# Shaping an antibody against a bacterial acyltransferase domain

The surface this antibody covers is a patch of loops and short helical stretches, where histidines, a tyrosine and a proline lie among acidic and basic side chains. It belongs to a protein from a Chitinophagaceae bacterium, annotated as a UDP-3-O-[3-hydroxymyristoyl] glucosamine N-acyltransferase non-repeat region domain-containing protein. The binder is an antibody Fv, made of heavy and light variable domains.

Target sequence: MKFDKPVPLTEIAALINAELIGNTTAMATGLNEIHKVEHGDLVFVDHPKYYDTCIRSAASFIIINKQTDFPEEKALLITPDPFEAYQTLVRHFRPFMPSMKMISETSSAGEGMPRANE

Starting antibody: VH: EVQLQQSGAELVRAGSSVKMSCKASGYTFTNSDMNWVKQRPGQGLEWIGYIITEIDDTKYNEKFKGKTTLTVDKSSSTAYMQLRSLTSEDSAVYFCARDDPYSSKKEENYWGQGTTLTVSS VL: DISMTQGTSSLSARLGDRVTISCRASQDAEQYVNWYQQKPDGTVSLLIYYASKLESGVPSRFSGSGSGTDYSLTISTLEQEDIATYFCQQEGNMPLTFGGGTKLEIK

Antibody residues carry the prefix H: for the heavy chain or L: for the light chain, and target residues have no prefix. Numbering runs sequentially along each chain and follows no antibody scheme. Every structure and every change in binding here comes from prediction, not measurement. Each trial is made on, and compared with, the best design so far.

## The middle of CDR-H3

The first trial changes H:Tyr102 to Asp. The tyrosine lies against the target loop formed by Glu33, Ile34 and His35, and hydrogen-bonds to the histidine. Predicted affinity stays about level, and the edit is not kept.

The aspartate leaves that loop and only grazes Phe83. Elsewhere, H:Asp33 gains a salt bridge to Lys49, while H:Ser104 loses its backbone hydrogen bond to Asp46. The tyrosine's contacts look substantial, but they seem to be worth little on balance.

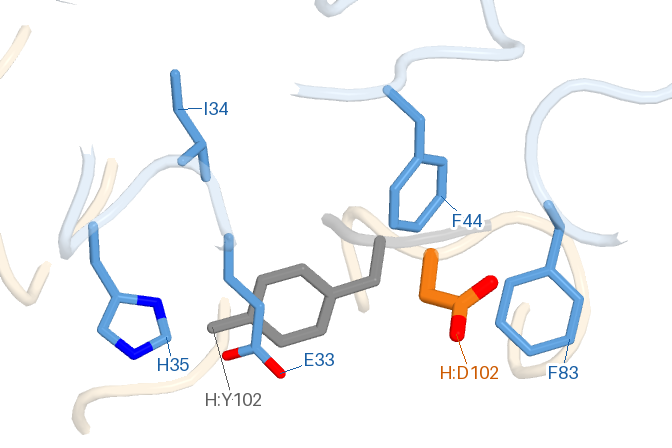
H:Tyr102 to Asp near Glu33, Ile34, His35 and Phe83, with the old side chain in gray, the new one in orange and target residues in blue. Here and below, any dashes link polar atoms that lie close in one sampled model; the text counts only contacts that most of the models share.

The next trial makes two edits, H:Ser103 to Arg and H:Lys105 to Arg. The serine hydrogen-bonds to Asp46, and the lysine forms a salt bridge with Asp81. The predicted effect is neutral, so both original residues stay.

H:Arg103 finds no stable partner, and H:Arg105 just brushes Phe83. Nearby acids do not guarantee that an arginine will pair with one. Nor do the two lost interactions appear essential, perhaps because water competes well for these polar groups.

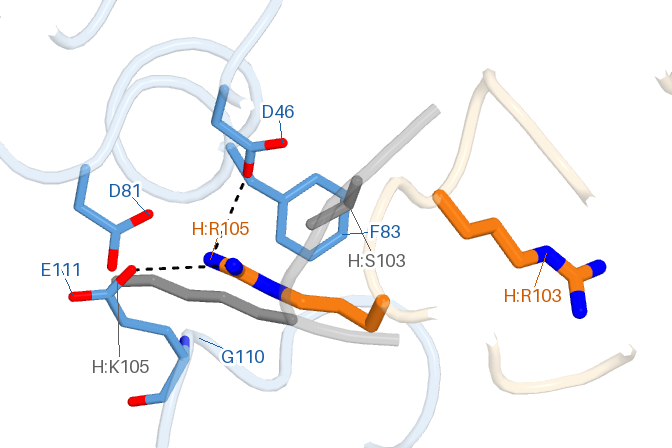
H:Ser103 to Arg and H:Lys105 to Arg near Asp46, Asp81 and Phe83, with the old binder laid onto the new pose.

## CDR-H2 beside Thr53 and Arg56

H:Asp57 rests against Thr53, hydrogen-bonds to it and forms a salt bridge with Arg56. Changing H:Asp57 to Gln makes no clear difference to predicted affinity, and the edit is set aside.

The neutral glutamine gives up the salt bridge but stays against Thr53, bonding to its backbone. The partners of Lys49 also shuffle: H:Asp33 and H:Asn35 engage it as L:Glu91 loses its salt bridge. These exchanges may roughly cancel.

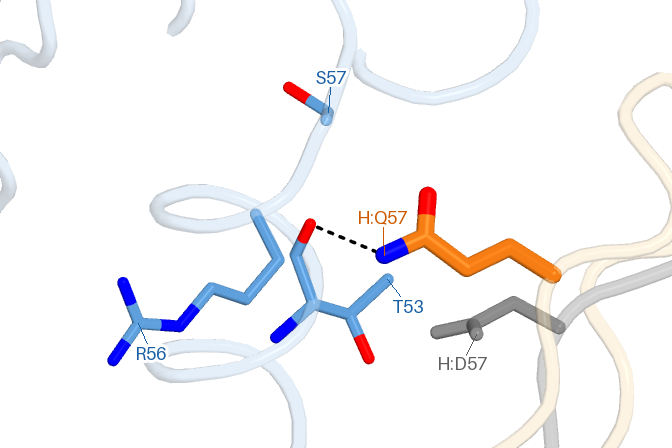
H:Asp57 to Gln beside Thr53 and Arg56.

Another trial changes H:Asp57 to Asn, replacing the same partner of Thr53 and Arg56 with an amide of matching size. This design is predicted to bind about as tightly as the best design so far, which keeps its aspartate.

The asparagine makes only glancing contact with Thr53, and Lys49 swaps partners in the same way. Together, the two amides suggest that a negative charge is optional here.

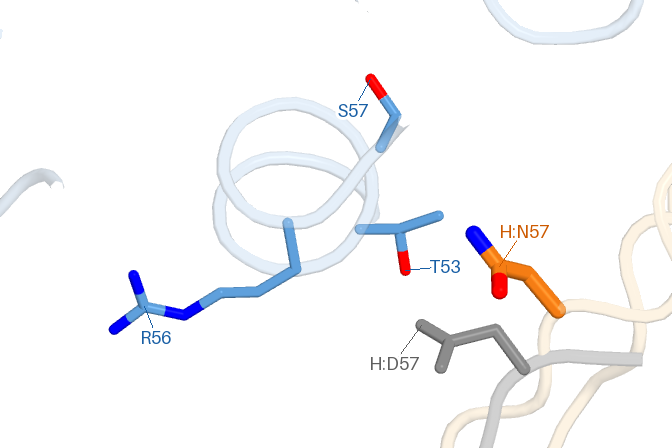
H:Asp57 to Asn beside Thr53 and Arg56.

## CDR-L1 against His47 and Pro48

This trial changes L:Tyr32 to Glu. The tyrosine's ring sits against His47 and Pro48, and it hydrogen-bonds to Asn65 and the backbone of Asp46. Predicted affinity falls sharply, and the edit is rejected.

The glutamate manages only a hydrogen bond to His47. Contacts also loosen in the heavy chain, where H:Ile52 leaves Tyr50 and H:Ser104 loses its backbone bond to Asp46. The likely reason is that tyrosine offers both a flat face for the target's rings and a hydrogen-bond donor. A flexible carboxylate offers neither, and it brings negative charge toward Asp46.

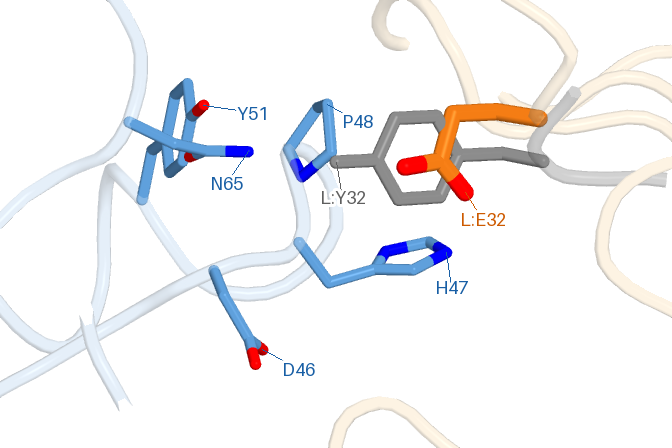
L:Tyr32 to Glu among Asp46, His47, Pro48 and Asn65.

## CDR-H3 and CDR-L3 around the center of the patch

Two edits come together here, H:Tyr102 to Gly and L:Gly92 to Asn. The tyrosine covers the loop from Glu33 to His35, while the light-chain glycine is just within reach of Pro48. Predicted affinity increases, and this becomes the best design so far, with both edits carried forward.

The new contacts do not explain the gain. H:Gly102 skims Phe44, and L:Asn92 lightly meets Pro48 and Lys66. Removing a bulky ring might let CDR-H3 settle differently, or the asparagine might steady CDR-L3. Neither edit is tested alone, so neither can take the credit.

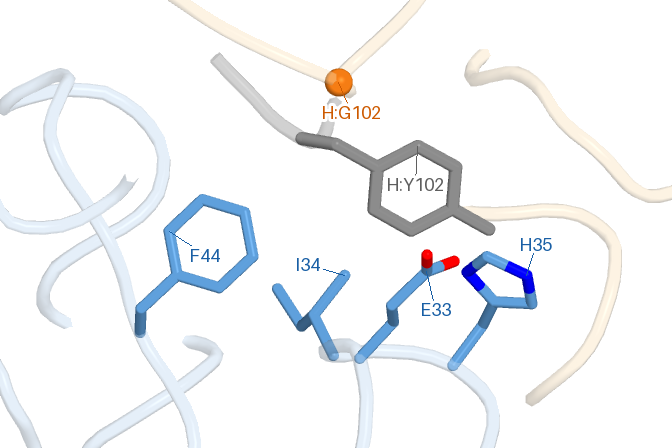
H:Tyr102 to Gly, with Glu33, Ile34, His35 and Phe44.

Next door, H:Pro101 leans on the target's Tyr50. With H:Pro101 to Ile, the antibody is predicted to bind more tightly. The edit joins the previous two in the best design so far.

The isoleucine has the same partner, so any advantage probably lies in the quality of the fit. Its branched hydrocarbon may cover the aromatic ring better, and removing proline frees the backbone to adjust.

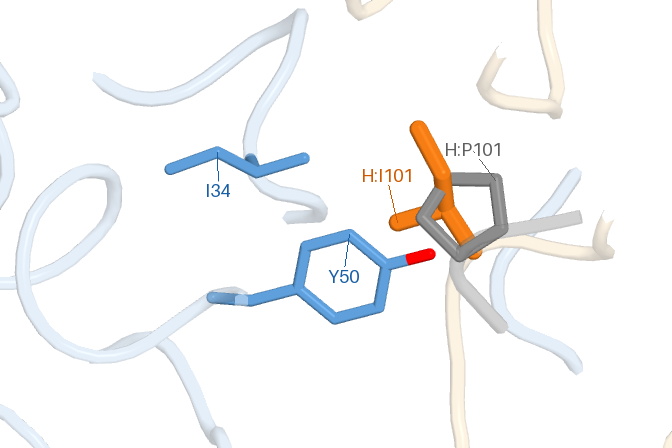
H:Pro101 to Ile beside Ile34 and Tyr50.

## The rim around His35

The next trial pairs H:Asn31 to Asp with H:Ile55 to Phe. The asparagine in CDR-H1 sits at the fringe of Glu33 and His35, and the isoleucine in CDR-H2 rests on His35. Predicted affinity hardly moves, and neither edit is kept.

H:Asp31 now hydrogen-bonds to His35, while H:Phe55 spreads across Ile34, His35 and Thr53. The contacts are broader, but the cost of stripping water from this partly polar rim may offset them.

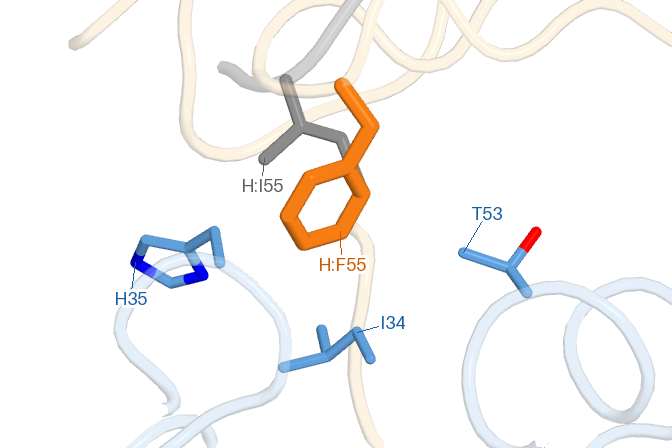
H:Ile55 to Phe against Ile34, His35 and Thr53.

H:Asn31 to Asp is then tried alone, again replacing a residue with only a faint hold on Glu33 and His35. The predicted effect is negligible, so the asparagine stays.

The aspartate bonds to His35 and forms a salt bridge with Lys36, although H:Asp33 loses its packing against Tyr50. This result makes it unlikely that the previous pair hid a large gain from one edit behind a loss from the other.

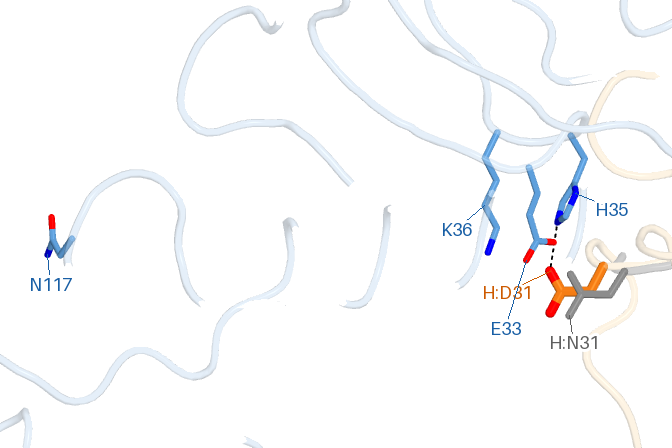
H:Asn31 to Asp near Glu33, His35 and Lys36.

## The heavy chain around Tyr50 and Phe44

Back in CDR-H3, a trial combines H:Ile101 to Leu with H:Gly102 to Val. The isoleucine contacts Tyr50, and the glycine lies loosely beside Phe44 and Asp46. Predicted affinity is essentially unchanged, and the pair is dropped.

The leucine reaches Ile34 as well as Tyr50, and the valine nestles against Phe44 and Phe83. Further along the loop, H:Ser103 gains contacts with Asp46 and His47, while H:Ser104 loses part of its grip on Asp46. The loop seems to trade one arrangement for another of similar value.

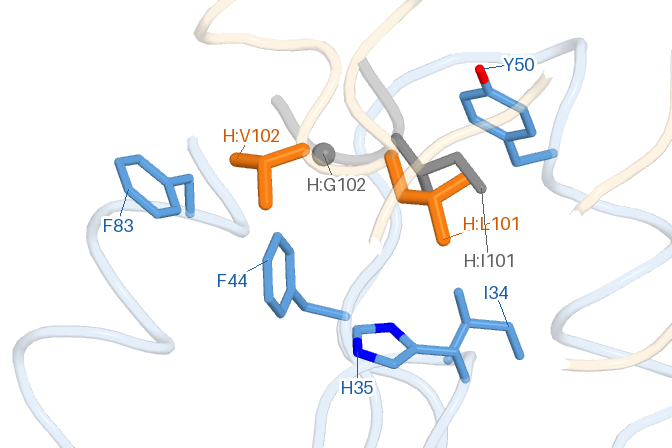
H:Ile101 to Leu and H:Gly102 to Val among Ile34, Phe44, Tyr50 and Phe83.

In CDR-H2, H:Tyr50 lies against Lys49 and the target's own Tyr50, and hydrogen-bonds to the Lys49 backbone. After H:Tyr50 to Ser, predicted affinity neither rises nor falls appreciably. The tyrosine is retained.

The serine makes no lasting contact, and the antibody shifts on the target. H:Asn31 comes against His35, while H:Lys59 loses its packing against Asp52. The shift may compensate for the missing ring, though the contacts do not fully explain this tolerance.

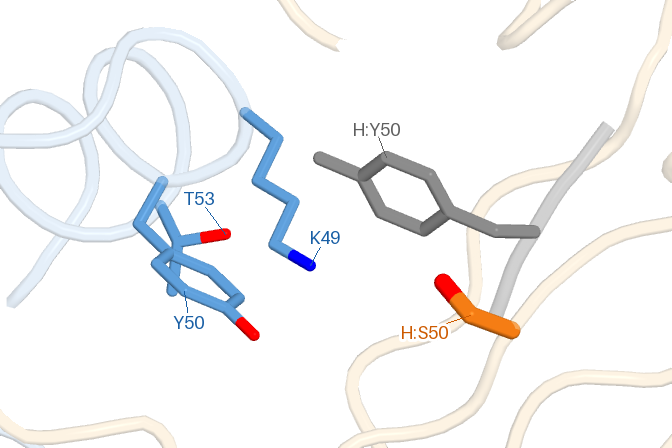
H:Tyr50 to Ser beside the target's Lys49, Tyr50 and Thr53.

Changing H:Gly102 to Leu puts a side chain where the glycine only skirts Phe44 and Asp46. The design is predicted to bind about as well as before, and the glycine stays.

The leucine settles against Glu33, while H:Ser103 and H:Ser104 each lose a hydrogen bond to Asp46. New packing may balance the lost bonds. Since leucine serves about equally well, this position does not appear to need glycine's small size or flexibility.

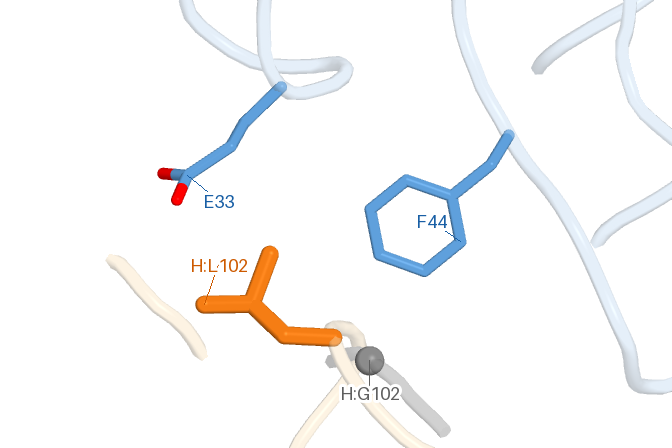
H:Gly102 to Leu near Glu33 and Phe44.

## The contacts with His47, Lys49 and Tyr50

One trial combines H:Ile101 to Phe with L:Glu91 to Tyr. The isoleucine rests on Tyr50. The glutamate in CDR-L3 lies against His47 and Lys49, with a hydrogen bond to the first and a salt bridge to the second. The predicted effect is strongly negative, and both edits are discarded.

H:Phe101 contacts Ile34, His35 and Tyr50. L:Tyr91 lies against His47 and Pro48 but makes neither of the glutamate's polar interactions, although H:Asp33 picks up Lys49. Lost polar bonds or crowding by the new rings could be responsible, and this trial cannot separate the two edits.

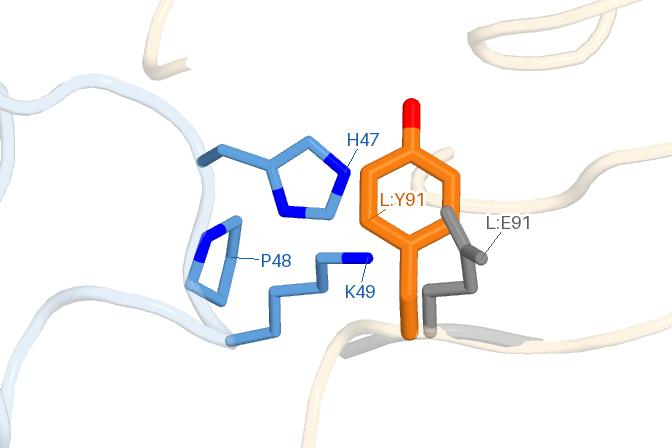
L:Glu91 to Tyr beside His47, Pro48 and Lys49.

The single edit L:Glu91 to Gln removes the charge from this partner of His47 and Lys49 while preserving its shape. Predicted affinity holds steady, and the glutamate remains.

The glutamine hydrogen-bonds to both target residues, and H:Asp33 forms a salt bridge with Lys49. Losing this charge is therefore unlikely to explain the previous drop by itself. Lost hydrogen bonding, or bulk at either edited position, remains plausible.

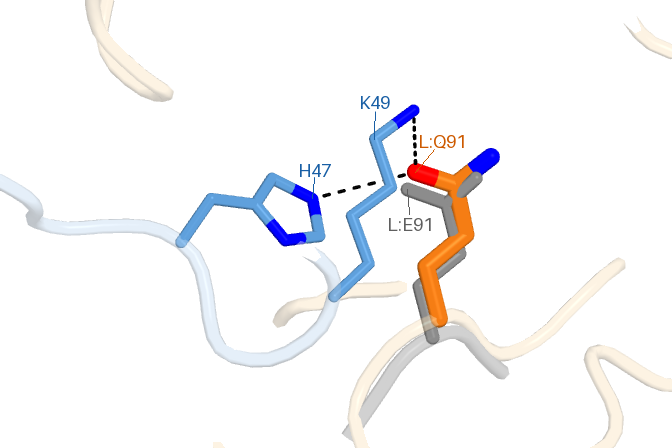
L:Glu91 to Gln beside His47 and Lys49.

## What this surface wants

The best design overall carries H:Pro101 to Ile, H:Tyr102 to Gly and L:Gly92 to Asn. It is predicted to bind much more tightly than the starting antibody, and its interface is modelled with confidence.

Final antibody: VH: EVQLQQSGAELVRAGSSVKMSCKASGYTFTNSDMNWVKQRPGQGLEWIGYIITEIDDTKYNEKFKGKTTLTVDKSSSTAYMQLRSLTSEDSAVYFCARDDIGSSKKEENYWGQGTTLTVSS VL: DISMTQGTSSLSARLGDRVTISCRASQDAEQYVNWYQQKPDGTVSLLIYYASKLESGVPSRFSGSGSGTDYSLTISTLEQEDIATYFCQQENNMPLTFGGGTKLEIK

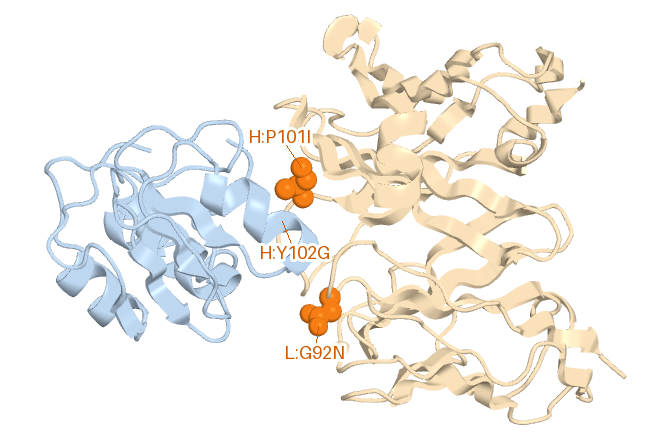
The whole final complex, with the target in pale blue, the antibody in pale orange and side chains that differ from the start as orange spheres.

The modelled interface centers on the target stretch from Asp46 to Tyr50. The predictions favor tyrosine at L:32, where one side chain covers His47 and Pro48 and bonds to Asn65 and the Asp46 backbone. Against Tyr50, they favor a medium-sized aliphatic residue at H:101, with isoleucine ahead of proline. At L:91, they support glutamate or glutamine, either of which reaches both His47 and Lys49. That lysine is also held by H:Asp99 and flanked by L:Met94 and L:Leu96, none of which is tested here.

Glycine at H:102 is favored together with asparagine at L:92, and leucine at H:102 does about as well. The predictions show little preference among the residues tried at H:31, H:50, H:55, H:57, H:103 and H:105, and extra contacts around His35 bring no clear return. They argue against replacing L:Tyr32 with glutamate, and against putting aromatic rings at H:101 and L:91 together.